The target is an excisionase family DNA binding protein from Bosea.

Target sequence: MSVKPKTSSANDGRLAYSPEEAARITGVSRAFLYLEMQRGKLTSIKIGRRRLIRRSDLLAWVGEADHAA

Starting nanobody (VHH), numbered sequentially along the chain: QVQLQESGGGLVQAGGSLTLSCAVSGLTFSTSTLGWFRQAPGKEREFVAAIAPDPRYTYYTDSVKGRFTISRDNAKNTVFLQMNSLKPEDTAVYYCAAVRILLVSEVHEAERYRYWGQGTQVTVSS

Structure prediction before any mutation:
């Protein structure tokens, strides 16, 4: 049906997200997201005073969710 | 093994209501995205509704907004689709689908869902 190919699923042009943004775009609670960062399962970085999650790290975390067994 | 089992389909007159249920086993339900898709005869499967692990995040195709409500019960590993004000164009086989945590921008993409139920028929007569 569509006449143009998808360029990238889930790509909103952002390279990094705040924790609040990351929780919203993955549909998890903020509390769960912070717990995953504390556990070292979700990589984050600090730039100045802000804690950010790189898009690549967020996508890797989403892909690893089934490995938490 | 992951299993999804739909129930609640049937024949209903236009303007009526049905509740679909989908019981999910074999995966971590509380951190999964759940979706409902439907396929009418001769048409492609289309997105209906999805609910994220945080149940405040729900998504609907435009044609069902205000009429359908998706919900989940994590204690029972069950996702529901309440369908009100049914119209003949809602006639389709309804499929439950599941995937681990998903970007919300992708909830409408059937290819992103790994696990699927067998489908339940909903027929809305005029």

All structures and outcomes here are computed, and every statement about binding rests on a predicted interface rather than a measurement.

## Design 1: V104A

The binder's Val104, in CDR3, lies against target Ile25 and Thr26 and forms a backbone hydrogen bond with Ile25. With V104A, the design ranks about level with the start, which remains the running best. Alanine loses the packing but keeps the hydrogen bond, which needs no particular side chain. The pose shifts, and binder Arg100 gains a hydrogen bond to the backbone of target Ala65, possibly offsetting the loss.

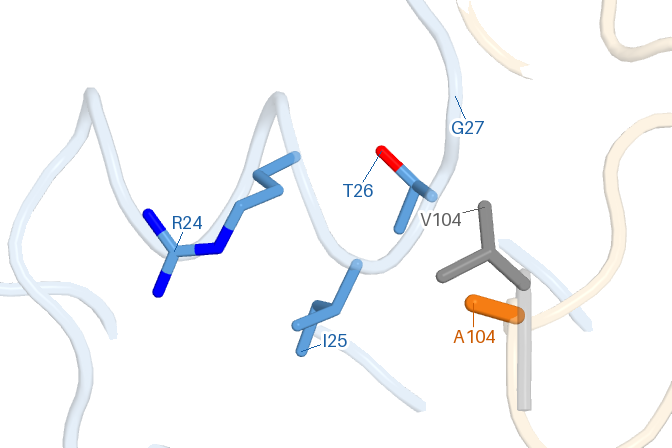
V104A beside target Ile25 and Thr26, with the old side chain gray, the new one orange and target residues blue. Throughout, dashed lines are the polar contacts of just the one model drawn; only those that persist from model to model count as bonds in the text.

## Design 2: Y57F and R112K

Binder Tyr57, in CDR2, rests on target Gly27, while Arg112, in CDR3, has no lasting contact. The pair Y57F and R112K leaves the ranking essentially unchanged and is not kept. Phenylalanine still covers Gly27 and lysine stays free, suggesting that the tyrosine hydroxyl is dispensable.

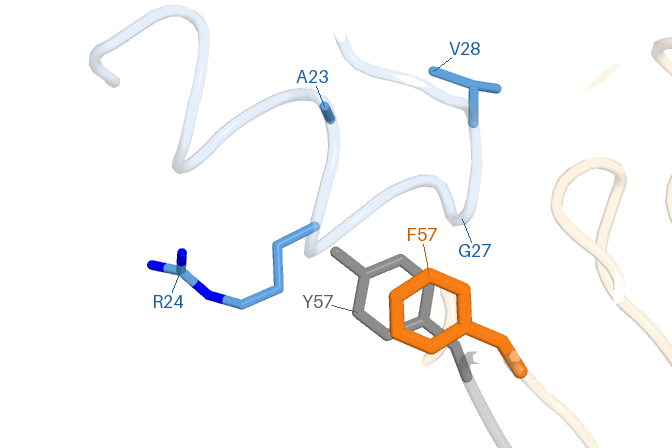
Y57F near target Arg24, Gly27 and Val28.

## Design 3: I101A and L102E

In CDR3, Ile101 packs against target Thr26, Val28 and Trp61, and Leu102 grazes Ile25, Thr26 and Val62. Combining I101A with L102E ranks far worse than the running best, and no reliable complex is predicted. Shrinking one hydrophobic side chain and charging its neighbor probably suits this largely nonpolar surface poorly, though the two effects cannot be separated.

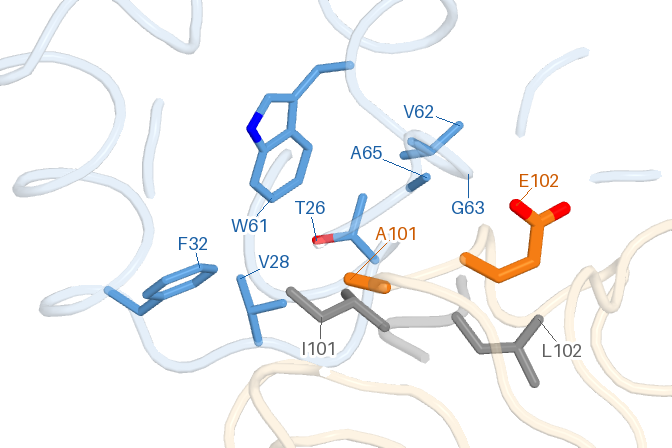
I101A and L102E near target Thr26, Val28, Trp61 and Val62.

## Design 4: E109I

Glu109, in CDR3, only brushes target Lys6. E109I ranks better and becomes the running best. Isoleucine makes no persistent contact, and binder Arg100 loses its packing on target Ala65, so the contacts do not explain the gain.

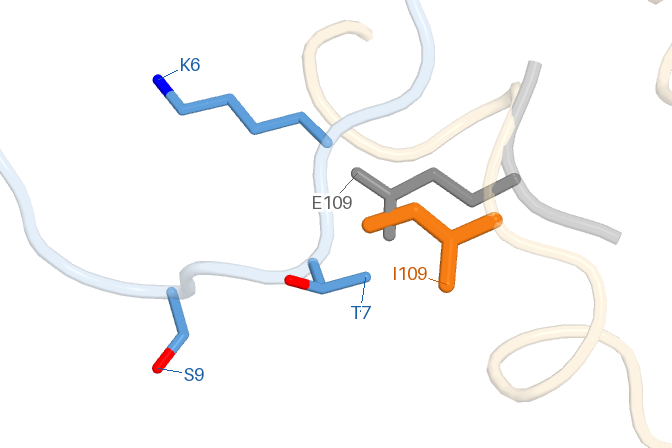
E109I near target Lys6, Thr7 and Ser9.

## Design 5: P53D

Pro53, in CDR2, sits against target Val28. The P53D design ranks far worse and is dropped, with no dependable pose. Aspartate likely places a charge against a nonpolar side chain while removing proline's restraint on the loop.

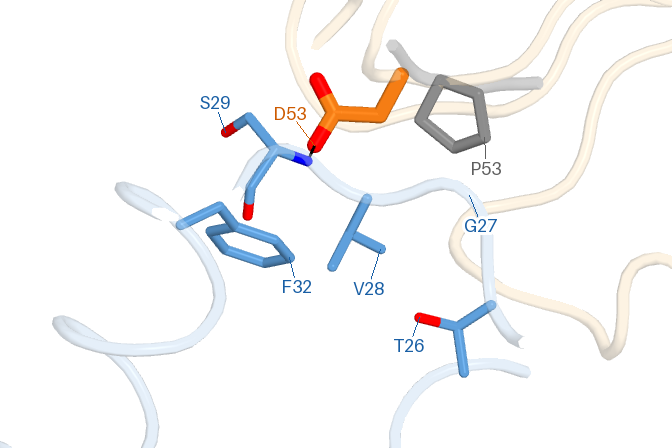
P53D near target Gly27, Val28 and Phe32.

## Design 6: I109N

The binder's Ile109 has no stable partner on the target. I109N ranks about the same, so isoleucine stays. The pose moves, and asparagine also finds no partner, suggesting that the earlier gain does not depend on hydrophobicity.

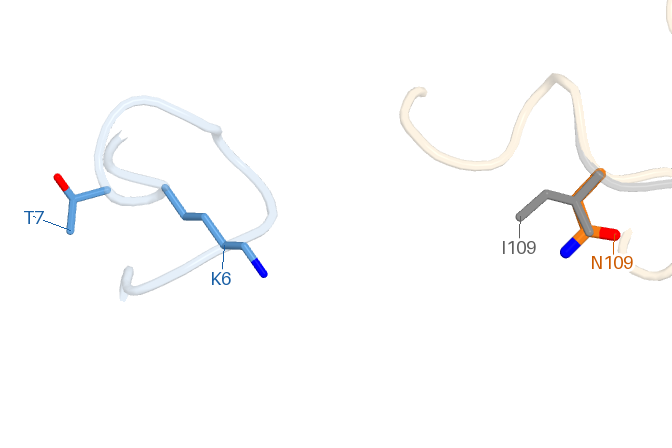
I109N near target Lys6 and Thr7.

## Design 7: I101F

In the running best, Ile101 contacts target Thr26, Val28, Phe32, Trp61 and Val62. I101F ranks worse and is set aside. In a shifted pose, phenylalanine keeps Val28, Phe32 and Trp61 and reaches Ala65, but loses Thr26 and Val62. The rigid ring may fit this site less well than an aliphatic chain.

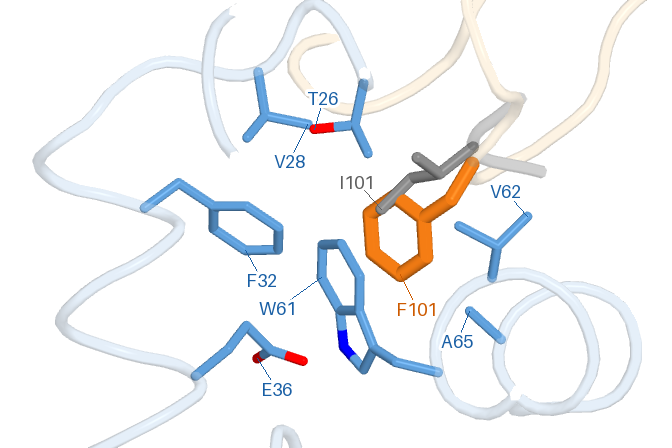
I101F among target Val28, Phe32, Trp61 and Ala65.

## Design 8: I109L

I109L again replaces binder Ile109, which stands clear of the target. The ranking barely moves, and the running best holds. Leucine likewise makes no steady contact, though the pose shifts. Since isoleucine, asparagine and leucine perform alike, the earlier benefit may come from removing glutamate's charge.

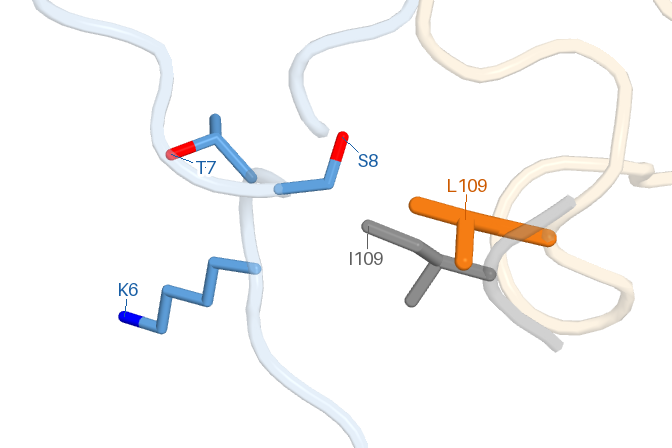
I109L near target Lys6, Thr7 and Ser8.

## Design 9: L103F

Leu103, in CDR3, packs only against target Leu59 in the running best. With L103F, the design ranks better, and the edit is carried forward. The pose adjusts, and phenylalanine touches Ser9, Ala10, Ile25, Thr26, Leu58, Leu59 and Val62. The larger ring appears to fill a mostly hydrophobic hollow between target helices that leucine only partly occupies.

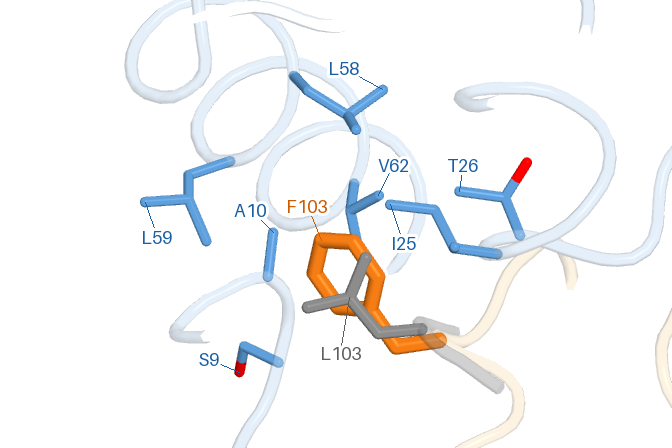
L103F among target Ile25, Leu58, Leu59 and Val62.

## Design 10: H108P

His108, in CDR3, makes no sustained contact with the target. H108P ranks worse and is not retained. Proline makes none either, but binder Ile101 loses target Phe32, and binder Val104 loses target Thr26. Proline restricts the backbone and may distort the loop that presents these residues.

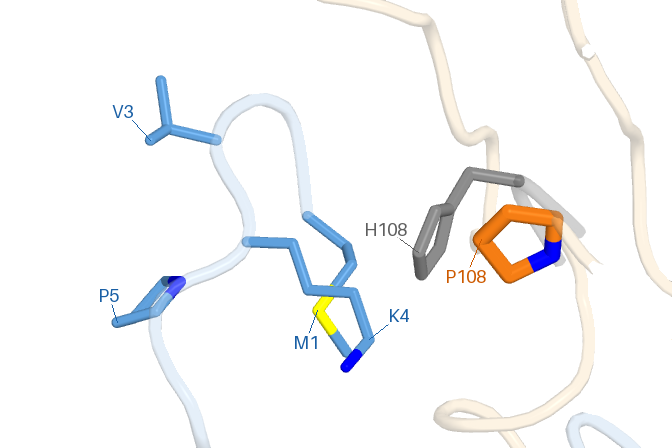
H108P near target Met1, Val3, Lys4 and Pro5.

## Design 11: H108R

H108R puts arginine in place of the same noncontacting binder histidine. This design ranks on a par with the running best, which stands. Arginine also stays off the target, consistent with a position where backbone freedom matters more than side-chain chemistry.

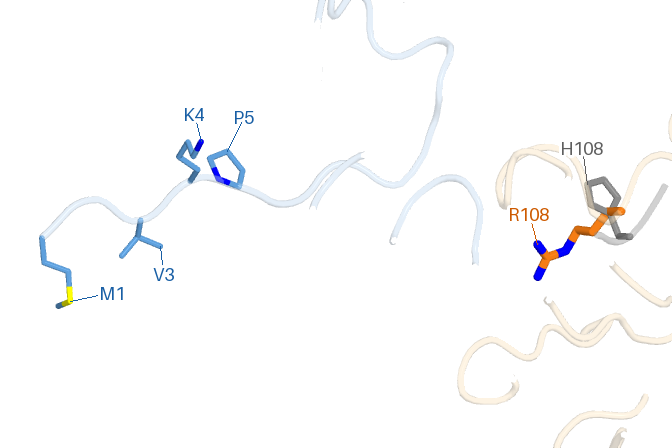
H108R near target Met1, Val3, Lys4 and Pro5.

## Design 12: D54G and R112W

Asp54, in CDR2, forms a backbone hydrogen bond with target Gly27 and touches Val28. Binder Arg112 now makes a salt bridge with target Asp66. Together, D54G and R112W rank far worse and are discarded, yielding no credible pose. Glycine may loosen CDR2, and tryptophan cannot form the salt bridge, but either or both could be responsible.

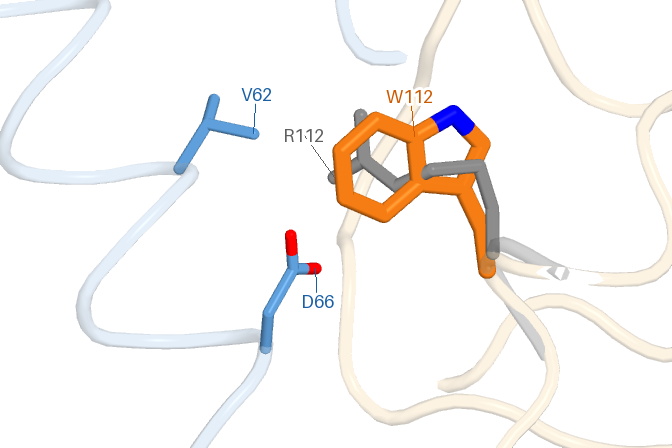
R112W near target Val62 and Asp66, with the variant laid onto the earlier design's pose.

## Design 13: D54V

D54V changes only binder Asp54, with its backbone bond to target Gly27 and contact with Val28. The result ranks about equal to the running best, so aspartate remains. Valine preserves the bond and lies against Gly27, Val28 and Ser29. Binder Arg100 and Ile101 also gain target Ala68 and Val62, respectively, without clear benefit. The backbone bond seems to matter more here than the negative charge.

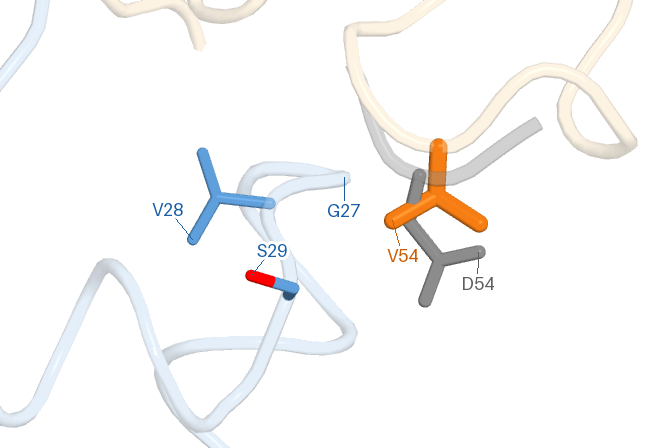
D54V beside target Gly27, Val28 and Ser29.

## Design 14: F103R

Binder Phe103 occupies the hollow that includes target Ile25, Leu58, Leu59 and Val62. F103R ranks far worse, and phenylalanine is retained. The pose shifts, and arginine packs only on Leu59 while approaching target Arg55. Lost hydrophobic packing and repulsion between positive charges probably both contribute.

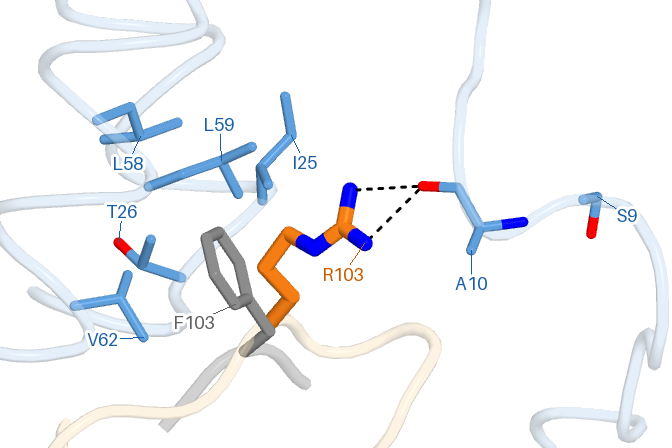
F103R near target Ile25, Leu58, Leu59 and Val62.

## Design 15: Y57A

The binder's Tyr57 now lies against target Arg24 and Gly27. Y57A ranks worse and goes no further. Alanine loses both contacts and the pose moves, although binder Arg100 gains a hydrogen bond to the backbone of target Trp61. Given that phenylalanine is tolerated in design 2, the useful feature is probably the ring, which can lie flat over glycine.

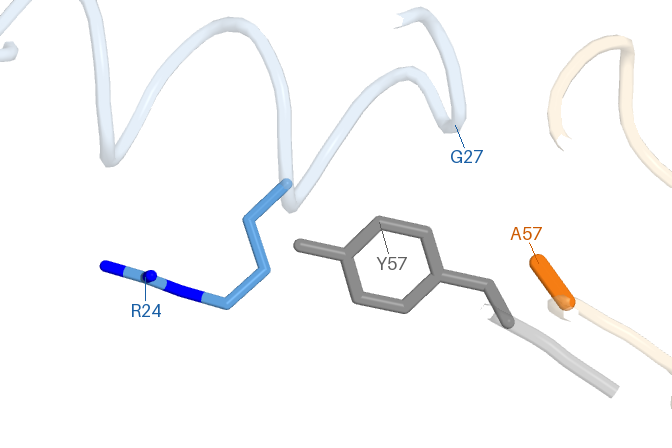
Y57A near target Arg24 and Gly27.

## Design 16: I101E

Binder Ile101 currently packs against target Phe32, Trp61 and Ala65. With I101E, the design ranks far worse and is abandoned, and the prediction settles on no trustworthy pose. Burying a carboxylate against these nonpolar residues would likely cost hydration without providing a charged partner.

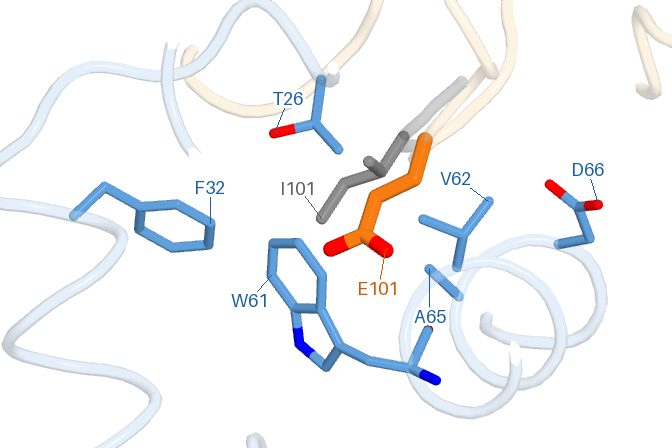
I101E near target Phe32, Trp61 and Ala65, with the variant laid onto the earlier design's pose.

## Design 17: I101L

I101L replaces the same binder isoleucine, in contact with target Phe32, Trp61 and Ala65, with its isomer. It ranks better and takes over as the running best. Leucine keeps Trp61 and Ala65 and trades Phe32 for Val62. Binder Arg100 gains a hydrogen bond to the backbone of target Ala68, while binder Asp54 loses target Val28. Leucine's branch lies farther from the backbone, which may fit this helix face better without adding bulk or charge.

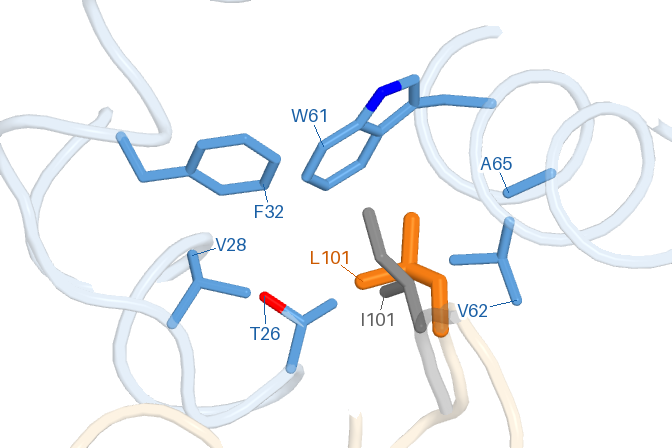
I101L beside target Trp61, Val62 and Ala65.

## Design 18: L102I and V104L

Binder Leu102 lightly touches target Ile25, Thr26 and Val62. Binder Val104 packs on target Ile25 and Thr26 and keeps its backbone bond to Ile25. The combination of L102I and V104L ranks better, and both edits are kept. Ile102 remains marginal, while Leu104 preserves the existing contacts and extends to Gly27. Binder Arg100 loses its bond to target Ala68. Leucine's longer reach is a plausible reason for the gain, but neither edit is tested alone.

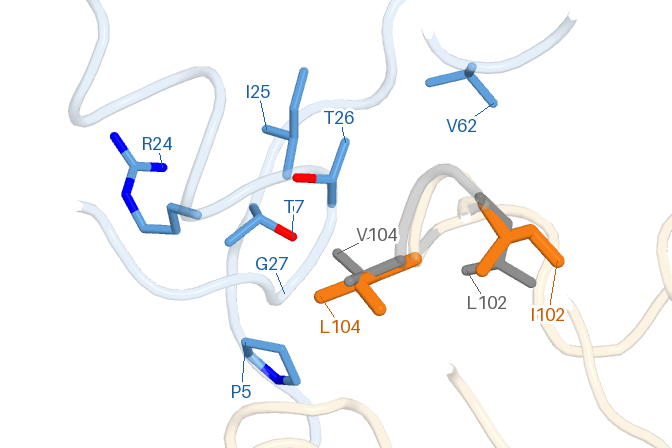
V104L and L102I near target Ile25, Thr26, Gly27 and Val62.

## Overall best design

Design 18 is the overall best, carrying I101L, L102I, L103F, V104L and E109I. It ranks far better than the start, and its interface is predicted with confidence.

Final sequence: QVQLQESGGGLVQAGGSLTLSCAVSGLTFSTSTLGWFRQAPGKEREFVAAIAPDPRYTYYTDSVKGRFTISRDNAKNTVFLQMNSLKPEDTAVYYCAAVRLIFLSEVHIAERYRYWGQGTQVTVSS

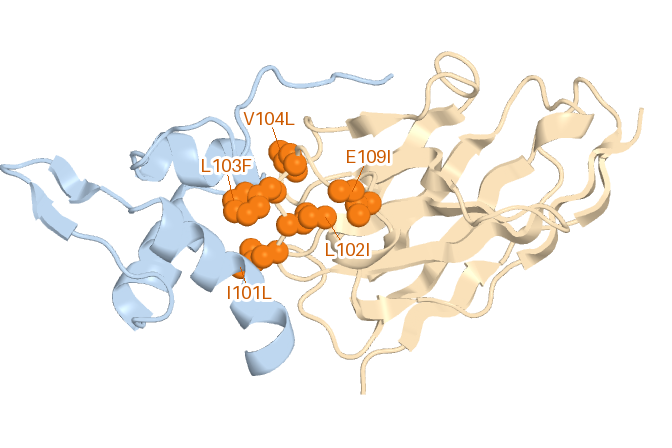
The final complex, with the target pale blue, the binder pale orange and side chains that differ from the start as orange spheres.

## What the predictions favor

The predictions favor a hydrophobic CDR3 segment on the target's helices. Binder position 101 does best with leucine against target Trp61, Val62 and Ala65. Position 103 does best with phenylalanine among target Ile25, Leu58, Leu59 and Val62. Position 104 supplies a backbone hydrogen bond to target Ile25, and leucine there is favored together with Ile102.

CDR2 holds the target's Gly27–Val28 loop through Pro53, a backbone bond from position 54 (aspartate or valine) and an aromatic ring at 57. Binder position 109 prefers the uncharged residues tried to glutamate.

The predictions disfavor glutamate or phenylalanine at binder position 101, arginine at 103, aspartate at 53, alanine at 57 and proline at 108. They also disfavor I101A with L102E and D54G with R112W, each tested only as a pair.